Engineer: The target is a bacterial type II toxin-antitoxin system RelE/ParE family toxin.

Target sequence: MQVTIQLLSSAINDLLDARRFYEQQRNGLGAYFFDSIFADIDKLTLYAGCHPKYFGYYRMLAKKFPYAIYYKMNDTSVAVVWRILDMRRSPYKIKQLLP

Starting nanobody: EVQLVESGGGVVQPGGSLRLSCAASGFTFSKYNMYWYRQAAGIERELIASILSAGPAYYVKSVKGRFTISRDNSENTMYLQMNSLRAEDTGLYYCAKTDPGILYLGGGPLEGYDYWGQGTLVTVSS

Modelled complex:
């Protein structure tokens, strides 16, 4: 059974903020960031529930950017993405963003 | 009150192109993530593409590179440009929306969408 991937508004806003950050550094980098992260998240259709947990969330590492995708499983068939965060933040700060 | 109306379907030869439209009314279109689904005869509806309210788009593998989703918030309309059409693209094409704070990547359960259009038929025949 294929896993449904749902992003919460917090995760959507994380993506939009990061896209703006990268686009300000270089024209087109924000779009590249988006495409890369979407490709990473799409892997959850096959691999949701297989990642190690941190702070009570599954954590999947992005392939091309220093970001992590934090999600929970709602049922065995829905992966709910709560945050998409820069891994260069301190662990304490990351924990504060994960309720 | 909320309406989604698809148009632009038709009969086309393999390799051809079509452009679908989804006219929206009854809600603040610019705030919503929007979706294109298709349904072949005897098969469940399947996601084709989605577009965030902010503009970035997602495509399933079978259409990536061939289809382009876009939106015109001033006209409350979403589009699907379909190029390099294949026989397996034949089906009834629907547009749909969710709540503004929800994004289904790779599609969601059909009951998770607030509203659906009536569909527009695309036939790709040799």
């Amino acid at each position: 059974m294929q896993v449904t991937i749902q992003l919460l508004s917090s995760a959507i806003n994380d993506l939009l903020d990061a896209r703006r950050f990268y686009e300000q550094q270089r024209n087109g980098l924000g779009a590249y960031f988006f495409d890369s992260i979407f490709a990473d998240i799409d892997k959850l259709t096959l691999y949701a529930g297989c990642h190690p947990k941190y702070f009570g969330y599954y954590r999947m590492l992005a392939k091309k950017f220093p970001y992590a995708i934090y999600y929970k499983m709602n049922d065995t068939s829905v992966a709910v993405v709560w945050r998409i965060l820069d891994m260069r933040r301190s662990p304490y700060k990351i924990k504060q963003l994960l309720p | 009150e909320v309406q989604l109306v698809e148009s632009g379907g038709g009969v086309v030869q393999p390799g051809g192109s079509l452009r679908l439209s989804c006219a929206a009314s009854g809600f603040t279109f610019s705030k919503y993530n929007m979706y294109w689904y298709r349904q072949a005869a005897g098969i469940e509806r399947e996601l084709i593409a989605s577009i965030l309210s902010a503009g970035p788009a997602y495509y399933v593998k079978s259409v990536k590179g061939r289809f382009t989703i876009s939106r015109d918030n001033s006209e409350n309309t979403m589009y699907l440009q379909m190029n390099s059409l294949r026989a397996e693209d034949t089906g009834l094409y629907y547009c749909a929306k969710t709540d503004p704070g929800i994004l289904y990547l790779g599609g969601g359960p059909l009951e998770g969408y607030d509203y659906w259009g009536q569909g527009t038929l695309v036939t790709v025949s040799s």

Every structure and binding outcome here is a computational prediction, not a measured result.

What does L103I+Y104L do in the binder's CDR3?

Analyst: L103 makes a backbone hydrogen bond with target L7 and packs against L7 and I12, while Y104 rests on target T4 and Q6. The design ranks far worse than the start. The model cannot place it reliably, and neither mutation can be blamed alone.

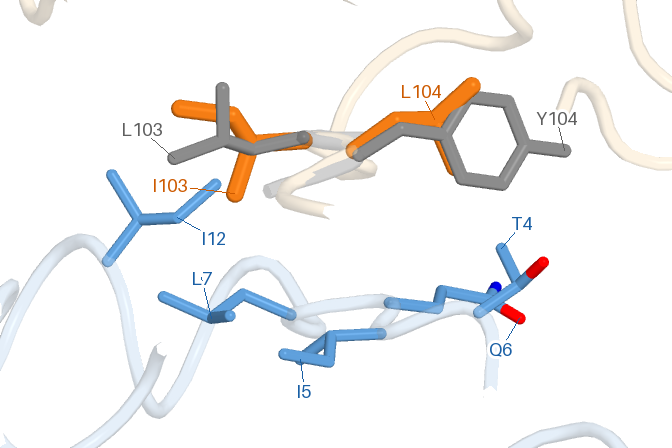
L103I+Y104L near target T4, Q6, L7 and I12, with old side chains gray, new ones orange and target residues blue. These views use one predicted model apiece and draw its polar contacts as dashes; only those that persist from model to model count as bonds in the text.

Engineer: What about P56I+G107H?

Analyst: P56, in CDR2, lies against target helix residues R19 and F34; G107, in CDR3, grazes target T4 and I5. Predicted binding is improved, making this the current lead. I56 keeps proline's partners, while H107 reaches target Q2, V3 and T45 and adds backbone hydrogen bonds with V3 and T4. That longer strand pairing may outweigh the packing lost by binder L52 and A54.

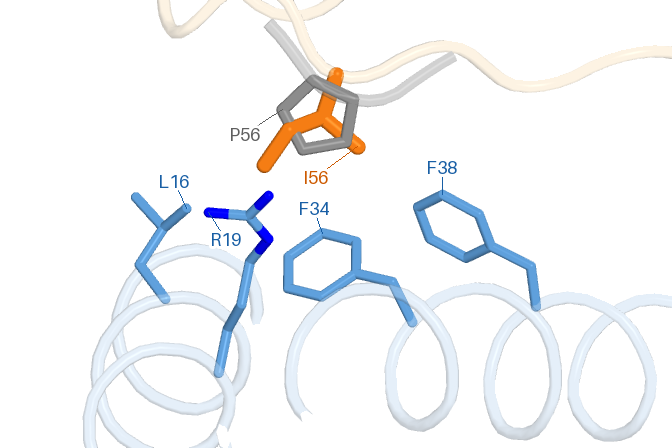
P56I beside target L16, R19, F34 and F38.

Engineer: And I56Y+Y59G+L105Y?

Analyst: I56 touches target R19 and F34, and Y59 skims target D42. L105 pairs with the backbone of target I5 and nestles among I5, L7, F38 and I41. The predicted effect is strongly negative. No reliable complex emerges; tyrosine may be too bulky at 105, though the other mutations could contribute.

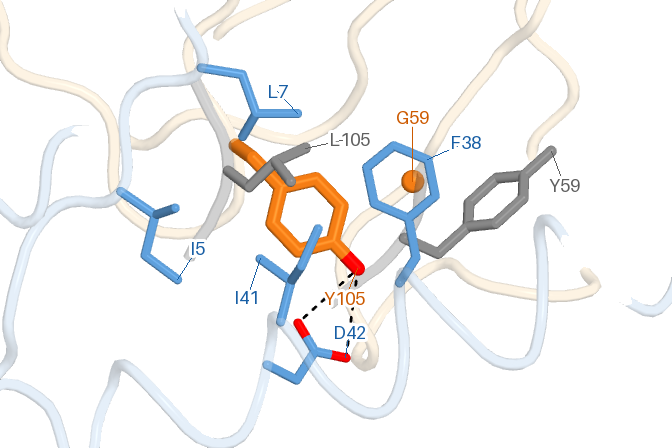
L105Y+Y59G with target I5, L7, F38, I41 and D42.

Engineer: How does I56P+L103F fare?

Analyst: I56 sits on target R19 and F34, and L103 on target L7 and I12. This design ranks better and becomes the current lead. F103 also reaches target F38, which binder L105 releases. Binder L52 and A54 regain their packing, perhaps because the restored proline shapes CDR2.

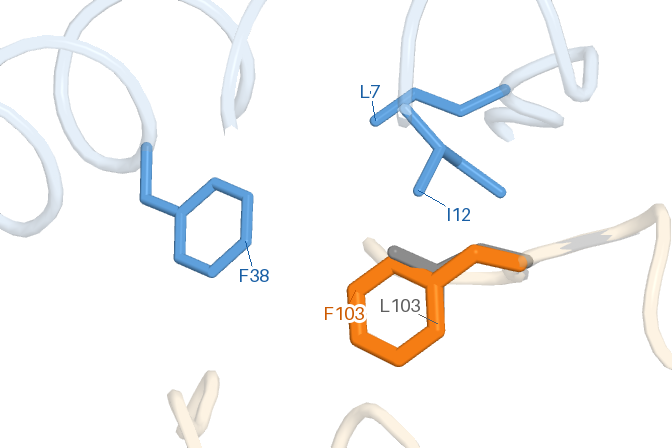
L103F among target L7, I12 and F38.

Engineer: What happens with G101N+H107G+D114Y?

Analyst: In CDR3, G101 bonds to the backbone of target S9, H107 contacts target Q2, V3 and T45, and D114 has no lasting partner. Predicted binding is reduced. N101 keeps the bond and Y114 stays free, but G107 gives up the packing and the backbone bond with target V3, a plausible cause.

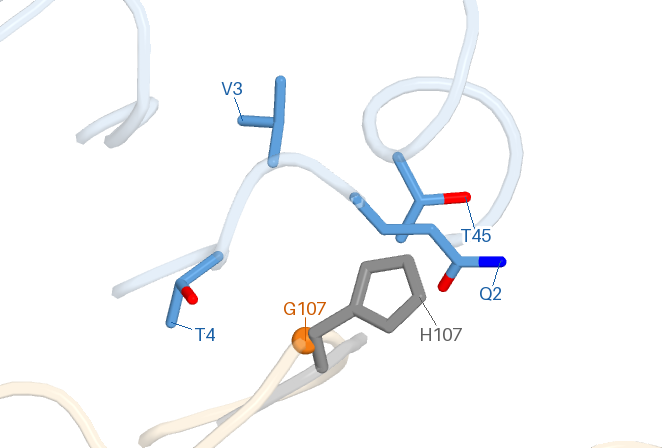
H107G near target Q2, V3, T4 and T45.

Engineer: And G101N+F103L+D114F?

Analyst: G101 pairs with target S9, F103 contacts target L7, I12 and F38, and D114 is off the interface. By the model, this design is more likely to bind, and it becomes the current lead. The mutated positions keep the same contacts. Binder L52 and P56 gain target L16, L105 trades target I41 for F38, and H107 loses its bond to target V3. These mixed shifts do not clearly explain the gain.

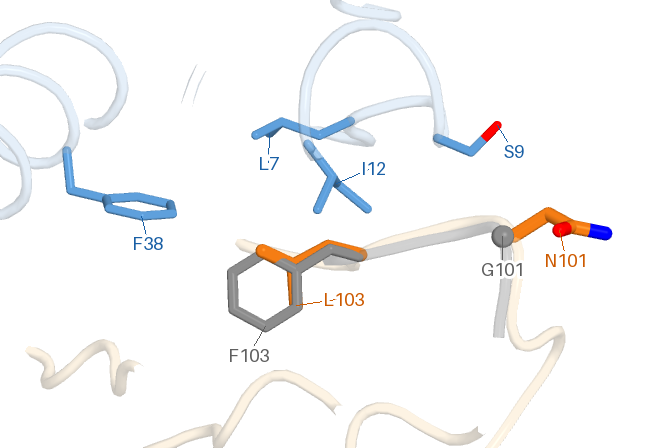
F103L+G101N with target L7, S9, I12 and F38.

Engineer: What does N101H+I102L+L105I give?

Analyst: N101 bonds to target S9, I102 leans on target Q6, and L105 touches target I5, L7 and F38. The design ranks worse than the current lead. H101 keeps the bond, but L102 shifts to target L8 and I105 loses target L7. The altered branching may fit the strand less well.

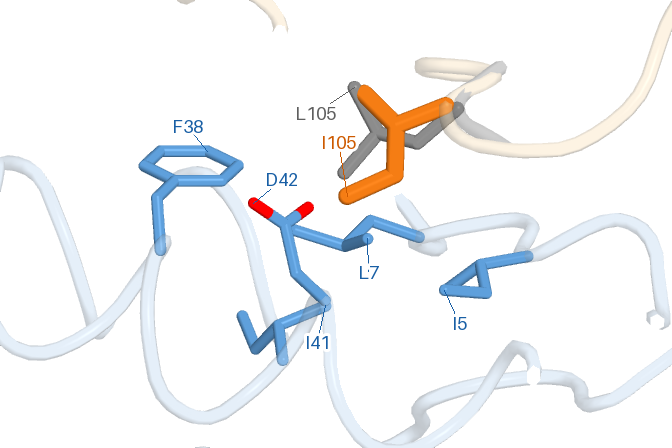
L105I beside target I5, L7, F38, I41 and D42.

Engineer: How about A57M+L103T?

Analyst: A57 only brushes target F34, whereas L103 sits among target L7, I12 and F38. Predicted binding is sharply reduced, with no dependable placement. Small, polar threonine probably suits that greasy patch poorly, although A57M may share the blame.

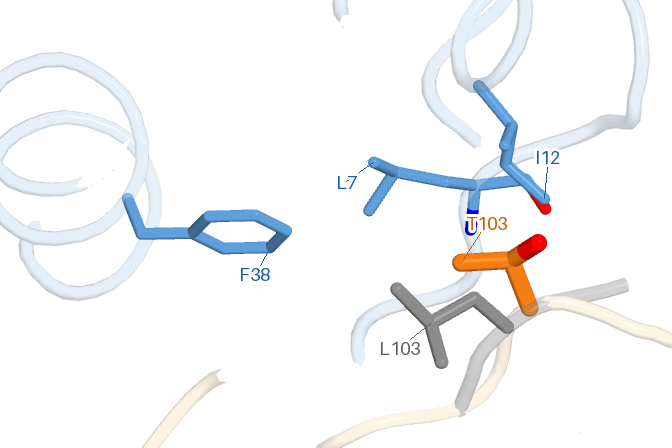
L103T laid onto the current lead's pose, near target L7, I12 and F38.

Engineer: And N101D+G108S+E111D?

Analyst: N101 pairs with target S9, G108 lightly touches target Q2, V3 and T4, and E111 has no regular partner. The predicted effect is negative. D101 retains the bond, and neither S108 nor D111 holds a contact. Such small changes leave the cause unclear.

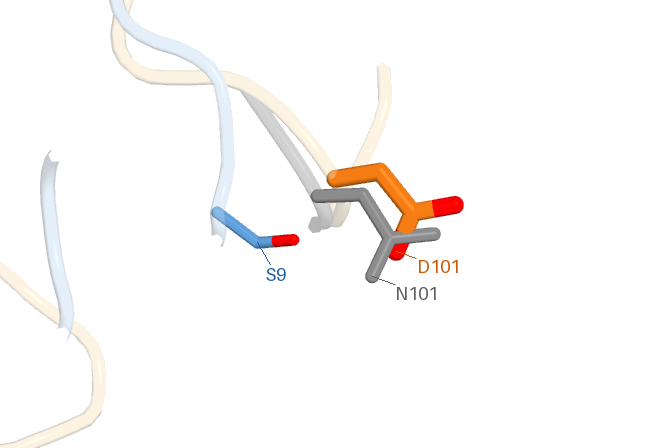
N101D next to target S9.

Engineer: What comes of L52N+P56L+I102F?

Analyst: L52 rests on target L16, P56 on target L16, R19 and F34, and I102 on target Q6. The design is much less likely to bind, by the model. Its position is uncertain; a polar residue at 52 or crowding from the larger replacements could be responsible.

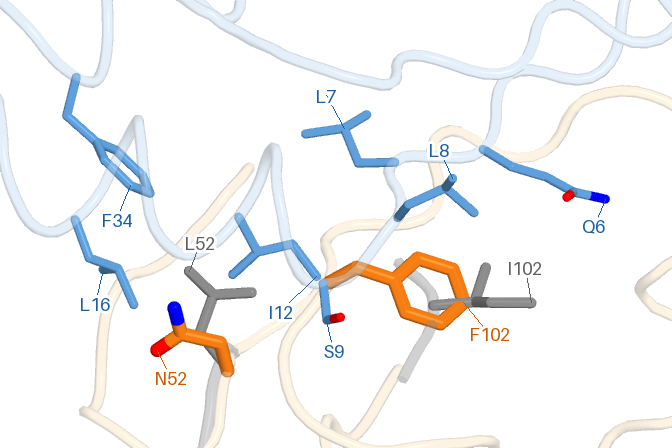
I102F+L52N overlaid on the current lead's pose, near target Q6, L8, L16 and F34.

Engineer: What about N101S+G106Q?

Analyst: N101 has its backbone bond with target S9, and G106 hardly reaches target I5. This design ranks far worse. Yet S101 keeps the bond and Q106 packs against target I5, so contacts do not explain it. The loop may need glycine's flexibility at 106.

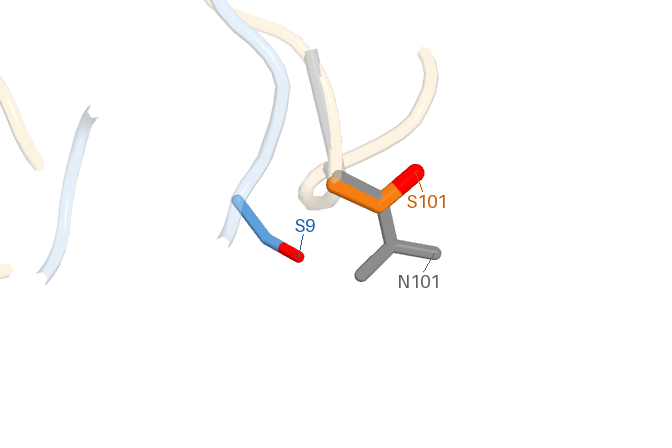
N101S beside target S9.

Engineer: And N33L+P109H?

Analyst: N33, in CDR1, grazes target I12, and P109 makes a backbone hydrogen bond to target T4. Predicted binding is greatly reduced. No convincing complex forms, possibly because proline helps hold CDR3 in shape, but the two effects cannot be separated.

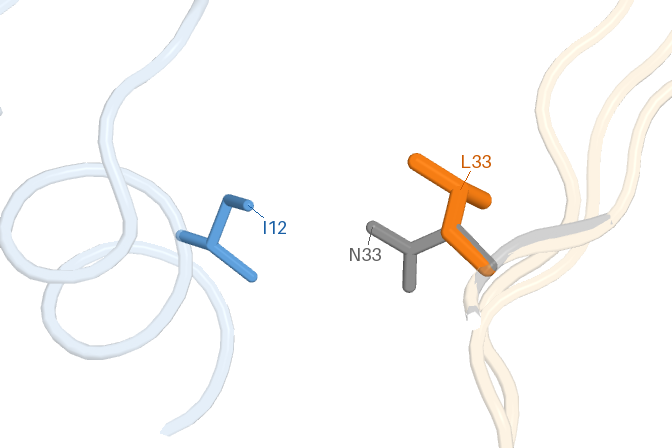
N33L placed on the current lead's pose, near target I12.

Engineer: How does P56T+Y104E compare?

Analyst: P56 covers target L16, R19 and F34, while Y104 lies across target T4 and Q6. The predicted effect is large and negative. The model finds no trustworthy arrangement; replacing both rings with polar groups may weaken helix and strand packing together.

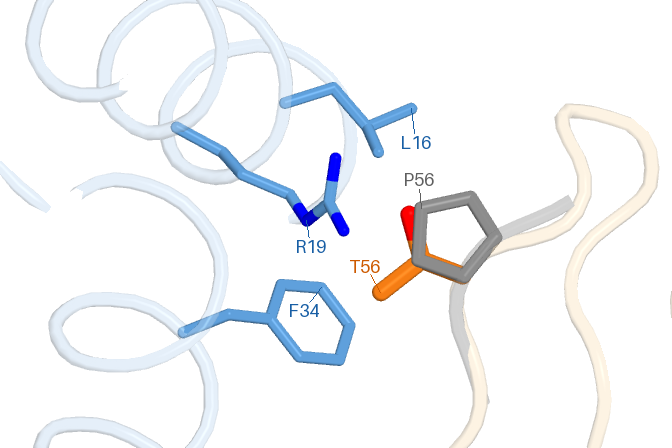
P56T superimposed on the current lead's pose, with target L16, R19 and F34.

Engineer: What does Y58N+G108R do?

Analyst: Y58, in CDR2, packs against target F38 and D42 and hydrogen-bonds to D42; G108 skims target Q2 through T4. The design ranks much worse. N58 retains only target F38, and R108 scarcely meets target T4. Lost bulk at 58 or lost flexibility at 108 could explain it.

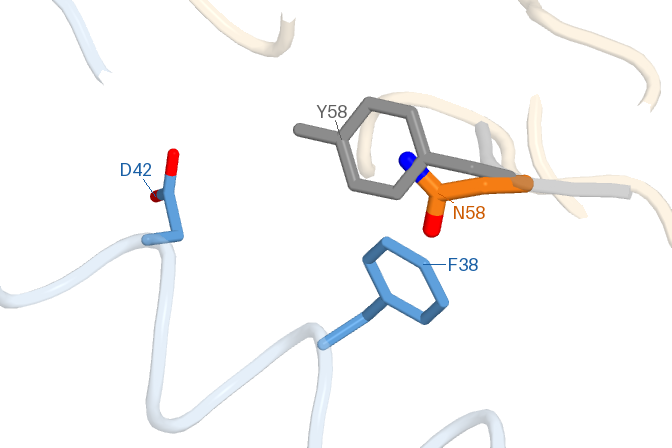
Y58N with target F38 and D42.

Engineer: And Y58M+Y104Q?

Analyst: Y58 engages target F38 and D42, and Y104 target T4 and Q6. Predicted binding is essentially unchanged, so the current lead stays. M58 packs against target F34 and F38, and Q104 keeps tyrosine's partners, though binder L105 loses packing with target I5 and L7. Hydrophobic contact at 58 may compensate for the missing hydrogen bond.

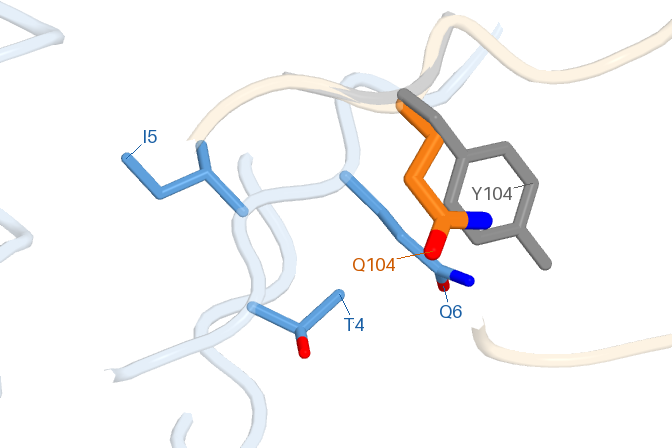
Y104Q along target T4, I5 and Q6.

Engineer: What happens with P56G+Y58F+G106D?

Analyst: P56 contacts target L16, R19 and F34, Y58 meets target F38 and D42, and G106 brushes target I5. By the model, binding is far less likely, and no clear binding mode appears. Removing a proline from one loop and a glycine from another may disturb both.

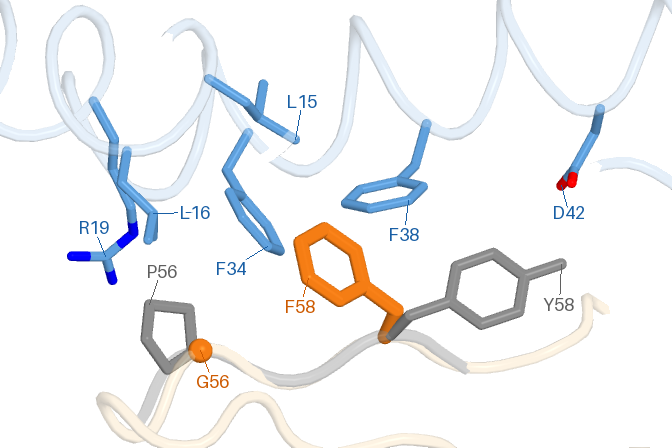
Y58F+P56G mapped onto the current lead's pose, near target L16, R19, F34, F38 and D42.

Engineer: How about L52I+N101T+H107K?

Analyst: L52 touches target L16, N101 bonds to target S9, and H107 now only grazes target Q2 and V3. Predicted binding is reduced. T101 keeps the bond, K107 stays peripheral, and binder E111 gains target V78. I52 leaves target L16 for I12 and F34, perhaps a poorer fit.

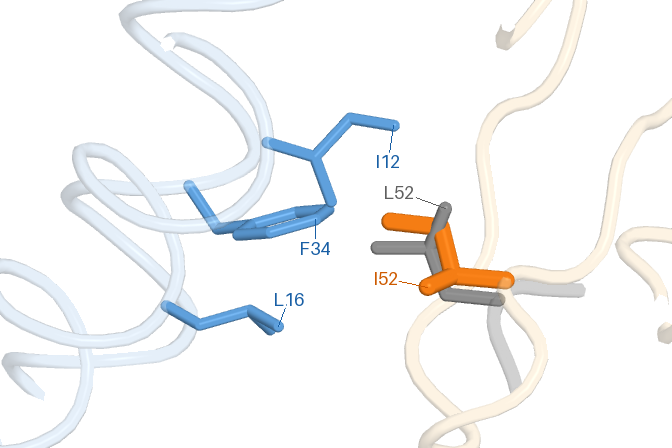
L52I among target I12, L16 and F34.

Engineer: And L52F+E111L?

Analyst: L52 leans on target L16, and E111 has no persistent contact. This design ranks far worse. L111 remains unengaged, while F52 touches target I12, L16, F34 and F38. The added contacts do not explain the drop, though the ring may crowd the interface.

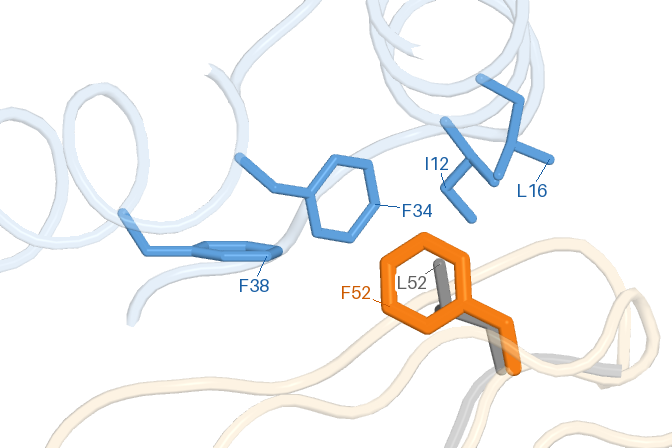
L52F with target I12, L16, F34 and F38.

Engineer: Which design is best overall?

Analyst: The current lead, which carries G101N+G107H+D114F and ranks far better than the start.

Final nanobody: EVQLVESGGGVVQPGGSLRLSCAASGFTFSKYNMYWYRQAAGIERELIASILSAGPAYYVKSVKGRFTISRDNSENTMYLQMNSLRAEDTGLYYCAKTDPNILYLGHGPLEGYFYWGQGTLVTVSS

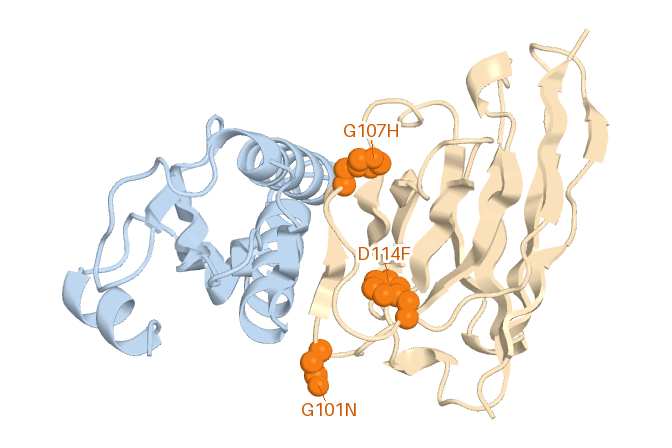
The whole final complex, with the target pale blue, the binder pale orange and side chains that differ from the start as orange spheres.

Engineer: What does this target want from a binder?

Analyst: The predictions favor a CDR3 that runs along the target's strand, with binder 101, 103 and 105 pairing backbone to backbone with target S9, L7 and I5. Leucines at 103 and 105 suit the hydrophobic patch around target L7 and F38, and phenylalanine also fits at 103. Binder I102 and Y104 cover target Q6, with glutamine apparently tolerated at 104, and P109 bonds to target T4. Binder N101, H107 and F114 each arrive with other mutations, so their individual value is uncertain.

Against the helices, the model favors leucine at binder 52, proline or isoleucine at 56, and a sizeable side chain such as tyrosine or methionine at 58. Framework K64 adds a salt bridge to target D35.

Designs with small polar residues at binder 52, 56, 58 or 103, aromatics at 52 or 105, beta-branched residues at 103 or 105, or replacements for G106 or G108 all rank worse. The predictions favor avoiding these, though each warning rests on combined mutations.